Biochemist: The target is a bacterial DUF1810 domain-containing protein.

Target sequence: MEKFYSKEKQQKYSVIGIEFEEIPLQRFIAGHSGGIPLCSGYETALDEIRAGFKSSHWIWYIFPQLKGLTSDTVTEYYALDGRKEAEEFLNHEILGKRLAEISSALLGLENSDPVSVFGLVDAYKIRSCMTLFSEISDNDVFDRVLEKFCMGTKDEKTLEILR

Starting minibinder: MSRERRERIFELFKEFVRIQQQAYEKYGEGFAVTREELERFHEENPEARREYERLTAELRRLLA

The predicted pose of the binder on its target:
């Protein structure tokens, strides 16, 4: 993205599109570190998952999904721009390791009901996120979460976008 | 929720990310700015602190 953007370019990025040179993945880094008011960082998210119940707001930057699945503005802000950005997230030495760690924590729960852990809306986000990363990662943790919480069913819209 | 309300919440999330990046550029080491570094940023930049607090209050109202 250019450092000096024309008005036309700025308007093309209207969903996120104010003149701004953002560090790659900074929106996730800010969320993970607890920098978004009224929301929680990664350590709190991990604690809540280990306790078996999501009680605060953090789903968008902890379990991201592909762009194009929803009209929710915050979800689309955090949505990953195609396979390339999803691979960047996965290969980031902190964000990718944390995704694997918190996904493994889900496998440790006795509870396999995603609605009781996440609520209905966020349960859909988990399925979309796990579908995405099961397709691009050699780590089987994402498939195992799908088996445990989603009866092995994948999000077809995510698969369509990846094709 | 109205389109304007949703768009304003989105703009607030972007502003909070921008604030984190500014503090990181000044004090950050490693992965991300710490809470102590963000507090220091705001102590050294009182107008930035006031704007952060104003934006936080606005977000709280929009989410109510």
């Amino acid at each position: 993205m250019e450092k000096f953007y024309s008005k036309e370019k700025q308007q093309k990025y209207s969903v996120i599109g104010i003149e701004f040179e953002e560090i790659p993945l900074q929106r996730f880094i800010a969320g993970h570190s607890g920098g978004i008011p009224l929301c929680s960082g990664y350590e709190t998210a991990l604690d809540e998952i280990r306790a078996g119940f999501k009680s605060s707001h953090w789903i968008w930057y902890i379990f991201p999904q592909l762009k194009g699945l929803t009209s929710d503005t915050v979800t689309e802000y955090y949505a990953l721009d195609g396979r390339k950005e999803a691979e960047e997230f996965l290969n980031h030495e902190i964000l990718g390791k944390r995704l694997a760690e918190i996904s493994s924590a889900l496998l440790g729960l006795e509870n396999s009901d995603p609605v009781s852990v996440f609520g209905l809306v966020d349960a859909y986000k988990i399925r979309s996120c796990m579908t995405l990363f099961s397709e691009i990662s050699d780590n089987d943790v994402f498939d195992r979460v799908l088996e445990k919480f989603c009866m092995g069913t994948k999000d077809e819209k995510t698969l369509e976008i990846l094709r | 929720m109205s389109r304007e309300r949703r768009e304003r919440i989105f703009e607030l999330f972007k502003e909070f990310v921008r604030i984190q990046q500014q503090a990181y550029e000044k004090y950050g080491e490693g992965f991300a700015v710490t809470r102590e570094e963000l507090e220091r940023f705001h102590e050294e930049n009182p107008e930035a602190r006031r704007e952060y607090e104003r934006l936080t209050a606005e977000l709280r109202r929009l989410l109510a």

Structural biologist: Every structure and binding outcome here is a computed prediction, with no experiment behind it.

Biochemist: Take p.Phe13Leu with p.Phe16Val, in the binder's first helix. Phe13 sits among target Ile36, Cys39, Trp60, Val74, Tyr77 and Tyr78, and Phe16 lies on target Pro37. This mutant should bind about as well as the starting design, our template: true or false?

Structural biologist: False; predicted binding is far worse, and no reliable pose emerges. Shrinking neighbouring aromatics together may remove too much hydrophobic surface, though neither can be blamed alone.

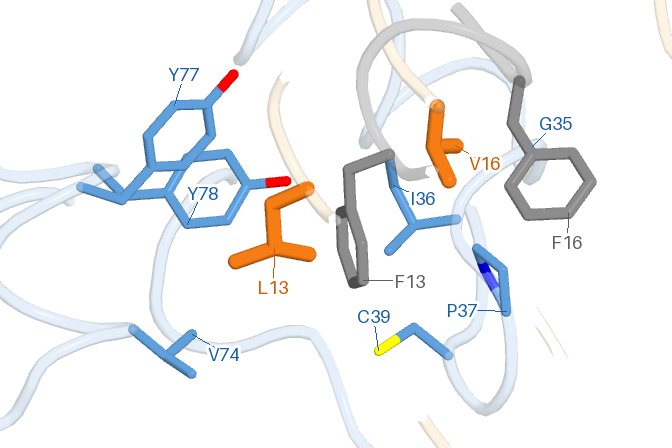
Mutations p.Phe13Leu and p.Phe16Val near target Ile36, Pro37 and Tyr77, with old side chains gray, new ones orange and target residues blue. These views use one predicted model apiece and draw its polar contacts as dashes; the text follows the consensus of the predictions, so the two can differ.

Biochemist: Binder Phe10 touches target Tyr77, and loop residue Phe31 meets target Ile29, His32, His92, Ile94 and Leu95. Do p.Phe10His and p.Phe31Glu weaken the interaction?

Structural biologist: No, it is predicted to tighten, and this becomes the template. In a shifted pose, His10 touches target Glu76 and Tyr77 and hydrogen-bonds to the backbone of Thr73. Glu31 keeps only target Ile94, while binder Val33 gains a backbone hydrogen bond to target Ser33. These bonds may outweigh the lost packing.

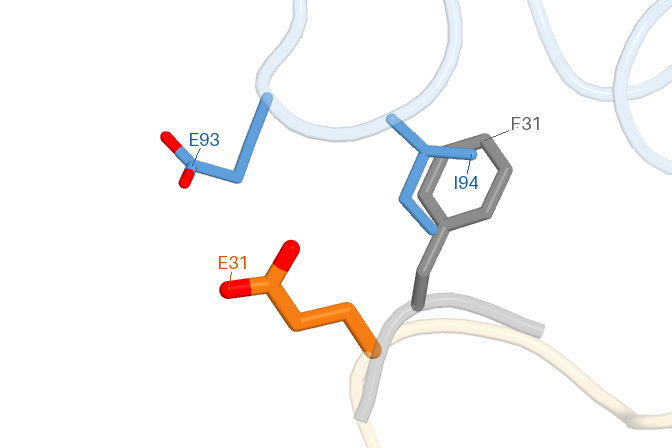
Mutation p.Phe31Glu near target Glu93 and Ile94, with the old binder laid onto the new pose.

Biochemist: Binder Phe13 now contacts target Ile36, Val74, Tyr77 and Tyr78; Leu59, in the third helix, contacts target Leu38. How does p.Phe13Val with p.Leu59Asp stack up?

Structural biologist: Far behind in the prediction, without a dependable pose. Valine may be too short, and aspartate puts charge beside a hydrophobic residue.

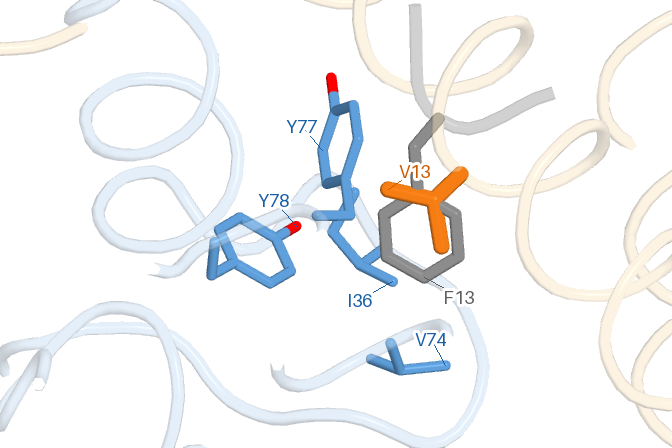
Mutation p.Phe13Val near target Ile36, Val74, Tyr77 and Tyr78.

Biochemist: In the first helix, Ile9 touches target Thr73 and Gln20 touches target Ala30. Do p.Ile9Lys and p.Gln20Ile improve binding?

Structural biologist: No, modelled binding worsens. Lys9 meets target Val74, and Ile20 adds target Gly35 and Ile36. But the binder moves, and His10 and Val33 lose their hydrogen bonds to the target, which may be the cost.

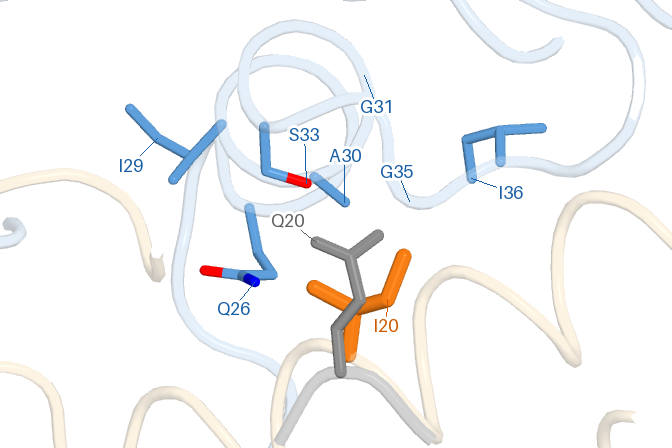
Mutation p.Gln20Ile near target Ala30, Gly35 and Ile36.

Biochemist: Binder Val17 rests on target Gln26, and Glu31 on target Ile94. Should p.Val17Arg with p.Glu31Asn keep, gain or lose binding?

Structural biologist: It is expected to lose heavily, and the complex cannot be placed with confidence. Arginine may be too bulky here, and it brings positive charge near target Arg27.

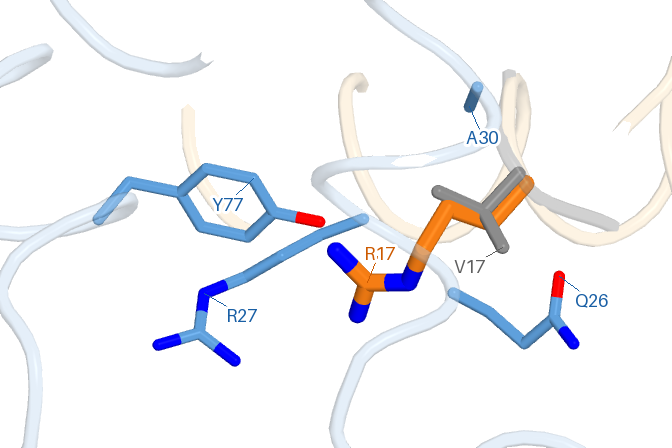
Mutation p.Val17Arg near target Gln26, Arg27 and Ala30, laid onto the earlier design's pose.

Biochemist: Binder Lys14 grazes target Glu21 and Tyr77, while Arg60 leans on target Leu38. Might p.Lys14Gly with p.Arg60Lys bind more poorly?

Structural biologist: Yes, poorer binding is expected. Gly14 only skims target Phe20 and Tyr77, and Lys60 retains target Leu38. The contacts explain little; glycine may destabilize the first helix.

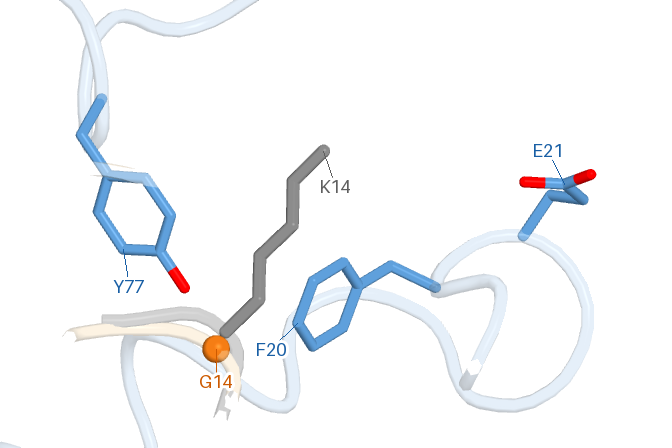
Mutation p.Lys14Gly near target Phe20, Glu21 and Tyr77.

Biochemist: Now p.Phe13Leu with p.Gln20Val. Phe13 still covers target Ile36, Val74, Tyr77 and Tyr78, and Gln20 meets target Ala30. Binding should be about unchanged: true or false?

Structural biologist: False; predicted binding improves, giving a new template. Leu13 keeps only target Tyr77, while Val20 fits against target Ala30 and Gly35. Binder Lys14 settles on target Tyr77, and Val17 on target Ala30. Smaller side chains may let the helix seat better. Since Leu13 works here, the first mutant's loss may reflect p.Phe16Val or the different template.

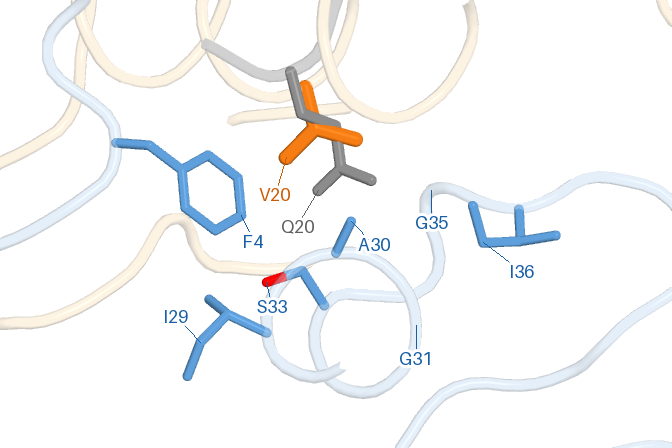
Mutation p.Gln20Val near target Ala30, Gly35 and Ile36.

Biochemist: Binder Glu31 touches target Ile94 but sits near the like charge of target Glu93. Leu59 touches target Leu38. Do p.Glu31Gln and p.Leu59Ile weaken the interaction?

Structural biologist: Yes, greatly, in the prediction. Gln31 removes the repulsion and hydrogen-bonds to target His92, yet the pose shifts and Ile59 merely brushes target Pro37. Binder Leu38 also leaves target Ser33. Lost packing may outweigh the improved charge pairing.

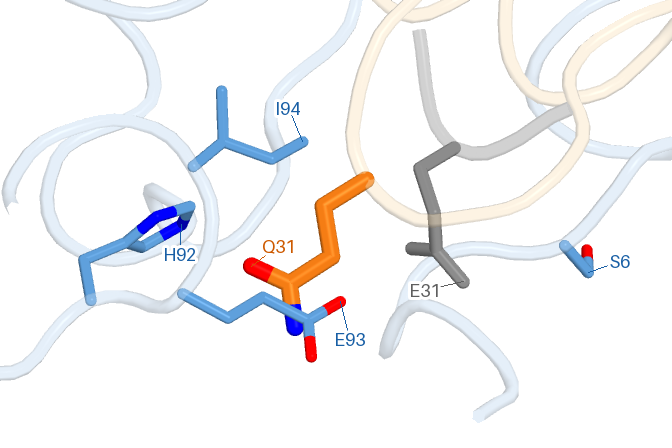
Mutation p.Glu31Gln near target His92, Glu93 and Ile94.

Biochemist: Binder Val17 nestles against target Gln26, Arg27 and Ala30, and Gln21 touches target Phe4. Where does p.Val17Phe with p.Gln21Arg stand against the template?

Structural biologist: Far behind on predicted binding, with no credible pose. This is another large residue at binder position 17, suggesting limited room, though Arg21 could contribute.

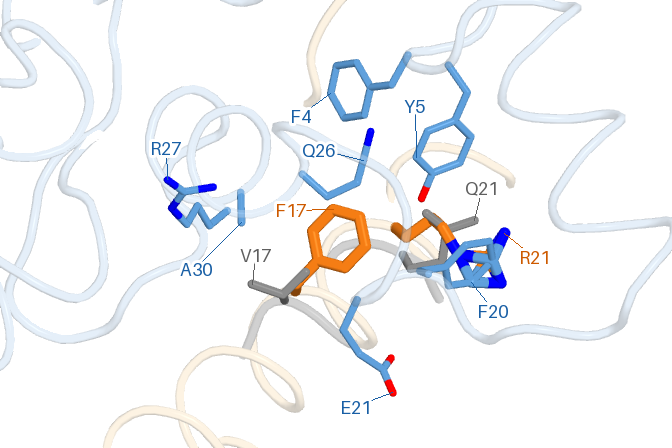
Mutations p.Val17Phe and p.Gln21Arg near target Phe4, Gln26, Arg27 and Ala30.

Biochemist: Loop residue Ala32 hardly reaches target Ile29, Ser33 and Ile94, and Leu59 rests on target Leu38. Do p.Ala32Pro and p.Leu59Tyr improve binding?

Structural biologist: Yes, by prediction, and they enter the template. Pro32 packs against target Ile29 and Ile94, while Tyr59 lightly touches target Pro37, Leu38 and Val74. The shifted pose takes binder Glu31 away from target Glu93. Proline may stiffen the loop while supplying a compact hydrophobic contact, though its share is not isolated.

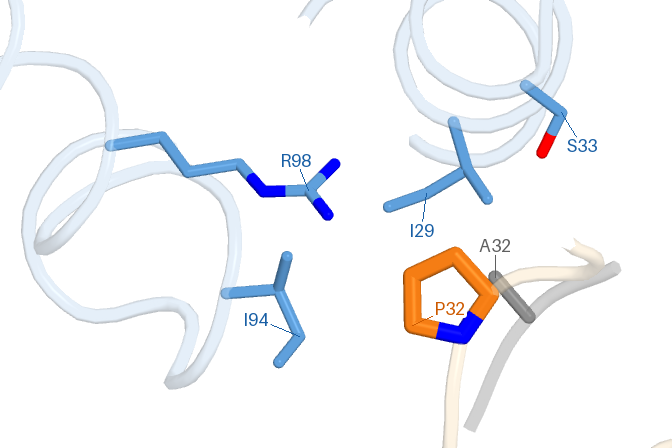
Mutation p.Ala32Pro near target Ile29, Ser33 and Ile94.

Biochemist: Binder Phe16 lies on target Pro37, and Val20 on target Ala30 and Gly35. Would p.Phe16Leu with p.Val20Met keep, gain or lose binding?

Structural biologist: It is predicted to lose a great deal. Both new residues keep those partners in a shifted pose, so the contacts don't explain it. Leucine may cover proline less well than a flat ring does, or methionine may be too long.

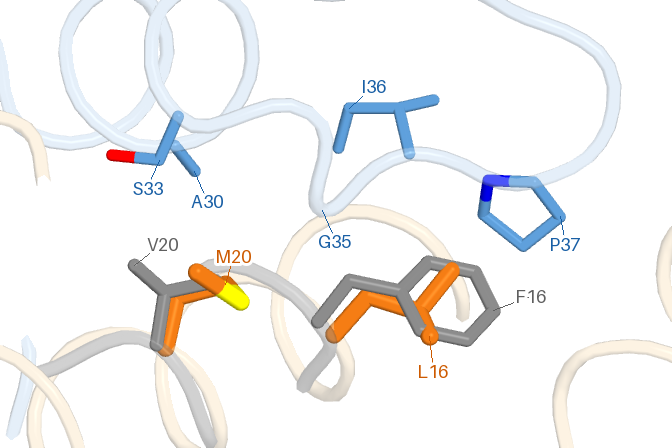
Mutations p.Phe16Leu and p.Val20Met near target Ala30, Gly35 and Pro37.

Biochemist: With Phe16 on target Pro37 and Pro32 on target Ile29 and Ile94, might p.Phe16Trp plus p.Pro32Arg bind more poorly?

Structural biologist: Yes, far poorer binding is expected, and no convincing pose appears. Tryptophan may be too big, while arginine gives up proline's rigidity and brings charge to a hydrophobic patch.

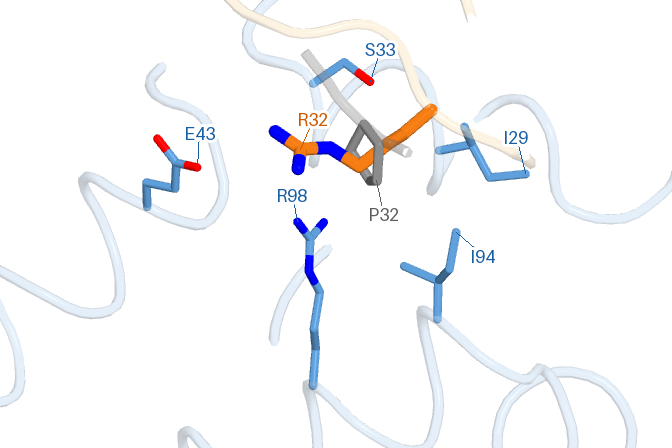
Mutation p.Pro32Arg near target Ile29, Ile94 and Arg98.

Biochemist: Next, p.Pro32Phe with p.Thr56Phe. Pro32 contacts target Ile29 and Ile94; Thr56, in the third helix, contacts target Pro37. The mutant should roughly match the template: true or false?

Structural biologist: False; modelled binding is far worse. Phe32 additionally reaches target Phe4, His32, Leu95 and Arg98, and Phe56 adds target Leu38. But the pose moves, and binder Tyr52 loses its hydrogen bond to the backbone of target Gly35. The added bulk may pry the binder out of position.

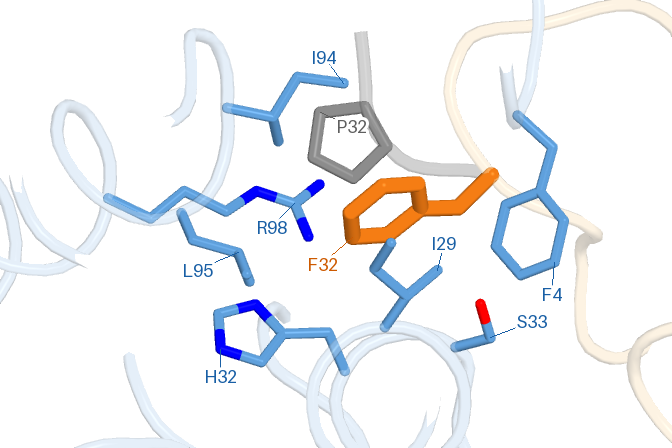
Mutation p.Pro32Phe near target Ile29, His32, Ile94 and Leu95.

Biochemist: Binder Val17 touches target Gln26, Arg27 and Ala30, whereas Tyr24 has no lasting target contact. Do p.Val17Ala and p.Tyr24Asn weaken the interaction?

Structural biologist: No, it is predicted to tighten, so this is the new template. Ala17 makes a backbone hydrogen bond with target Gln26, and Asn24 skims target Gln26, Ile29 and Ser33. As the pose adjusts, binder Gln21 gains target Ile23 and Gln26, and Tyr59 settles on target Pro37. Alanine may allow a closer approach, consistent with the arginine and phenylalanine results.

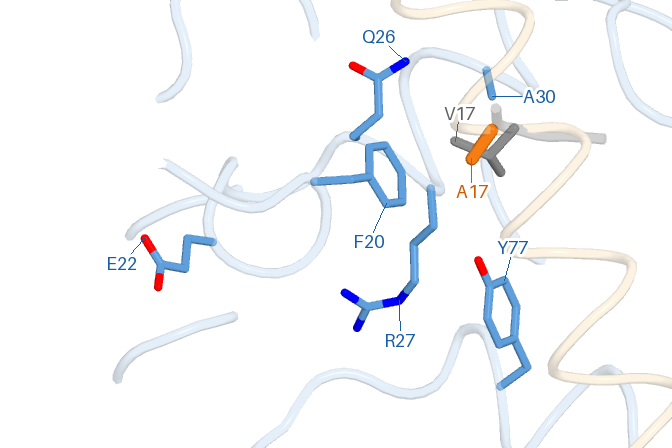
Mutation p.Val17Ala near target Gln26, Arg27 and Ala30.

Biochemist: Binder Leu13 leans on target Tyr77, and Ile19 has no steady target partner. How does p.Leu13Gln with p.Ile19Pro compare?

Structural biologist: It falls far behind in the prediction. Gln13 keeps target Tyr77 and hydrogen-bonds to Tyr78, and Pro19 stays off the interface. The pose shifts, pulling binder Tyr59 off target Pro37. A mid-helix proline probably distorts the binder, which could mask any benefit from glutamine.

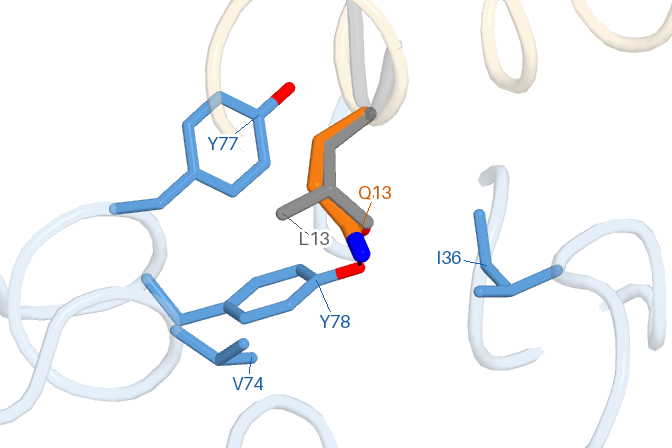
Mutation p.Leu13Gln near target Tyr77 and Tyr78.

Biochemist: Binder Lys14 touches target Tyr77, while terminal Ala64 makes no stable target contact. Do p.Lys14Arg and p.Ala64Ser improve binding?

Structural biologist: No, they are predicted to be roughly neutral, so the template stays. Arg14 keeps target Tyr77, plausibly because both side chains are long, and Ser64 remains free. Binder Arg6 gains hydrogen bonds and a salt bridge to target Glu76, without evident benefit.

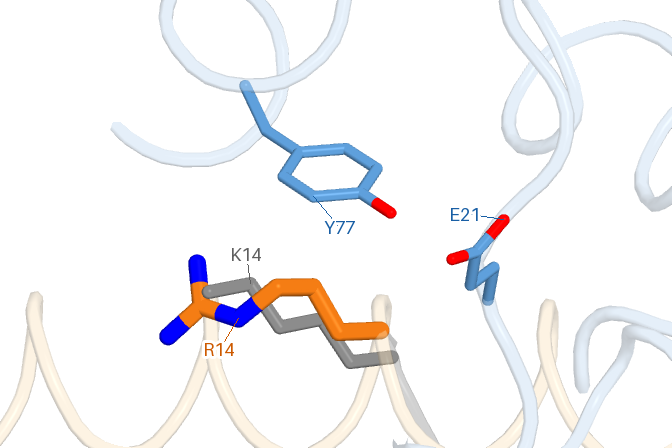
Mutation p.Lys14Arg near target Glu21 and Tyr77.

Biochemist: Binder Glu31 now just grazes target Ile94, and Glu47, in the third helix, has no regular partner on the target. Should p.Glu31Asp with p.Glu47Asp keep, gain or lose binding?

Structural biologist: It is expected to keep it, and the template stands. Despite a pose shift, both aspartates behave like the glutamates. Shortening peripheral side chains while preserving charge seems to matter little.

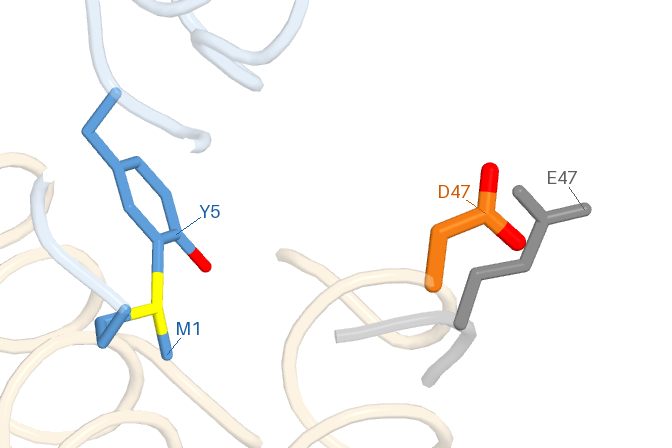
Mutation p.Glu47Asp with target Met1 and Tyr5.

Biochemist: In that same helix, Leu55 lacks a steady target contact and Arg60 brushes target Leu38. Might p.Leu55Ala with p.Arg60Glu bind more poorly?

Structural biologist: No, predicted binding is similar, and the template is unchanged. In a shifted pose, Ala55 stays clear and Glu60 rests on target Leu38. That contact probably uses the side chain's carbons, making its charge unimportant.

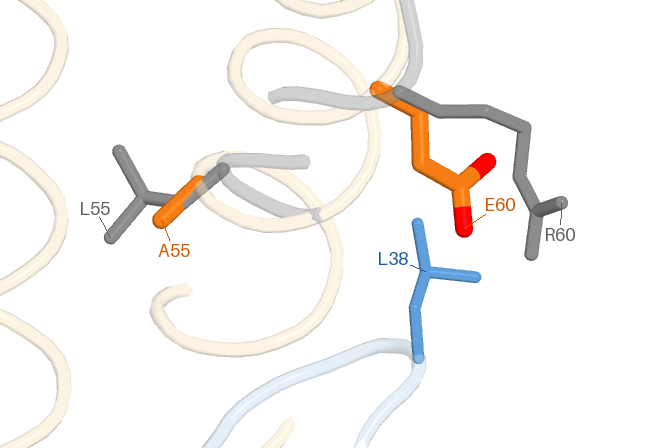
Mutations p.Arg60Glu and p.Leu55Ala with target Leu38.

Biochemist: Which design comes out best overall?

Structural biologist: The template carrying p.Phe10His, p.Phe13Leu, p.Val17Ala, p.Gln20Val, p.Tyr24Asn, p.Phe31Glu, p.Ala32Pro and p.Leu59Tyr. Its interface is confidently modelled, and its predicted binding is far better than the starting design's.

Final sequence: MSRERRERIHELLKEFARIVQQANEKYGEGEPVTREELERFHEENPEARREYERLTAEYRRLLA

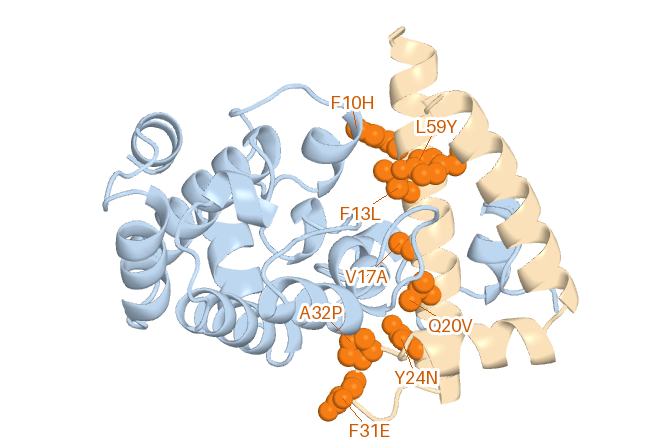
The final complex, with the target pale blue, the binder pale orange and side chains that differ from the start as orange spheres.

Biochemist: What does this target want from a binder?

Structural biologist: The predictions favor close fit over bulk, although paired mutations leave individual credit uncertain. Along the binder's first helix, they favor histidine at 10 to bond with the backbone of target Thr73, leucine at 13 and lysine or arginine at 14 against target Tyr77, alanine at 17 beside target Gln26, and compact valine at 20 over target Ala30 and Gly35.

Target Pro37 is best served by binder Phe16, whose replacements all appear in losing mutants, together with Tyr52, Thr56 and Tyr59. In the binder's loop, Pro32 suits target Ile29 and Ile94. The backbone-directed hydrogen bonds from binder Tyr52 to target Gly35 and binder Val33 to target Ser33 look worth preserving, while binder positions 47, 55, 60 and 64 seem tolerant.

The predictions disfavor large residues at binder positions 17 and 32, long ones at 20, and glycine or proline within the first helix. Extra contacts are a poor bargain when they displace the rest of the interface.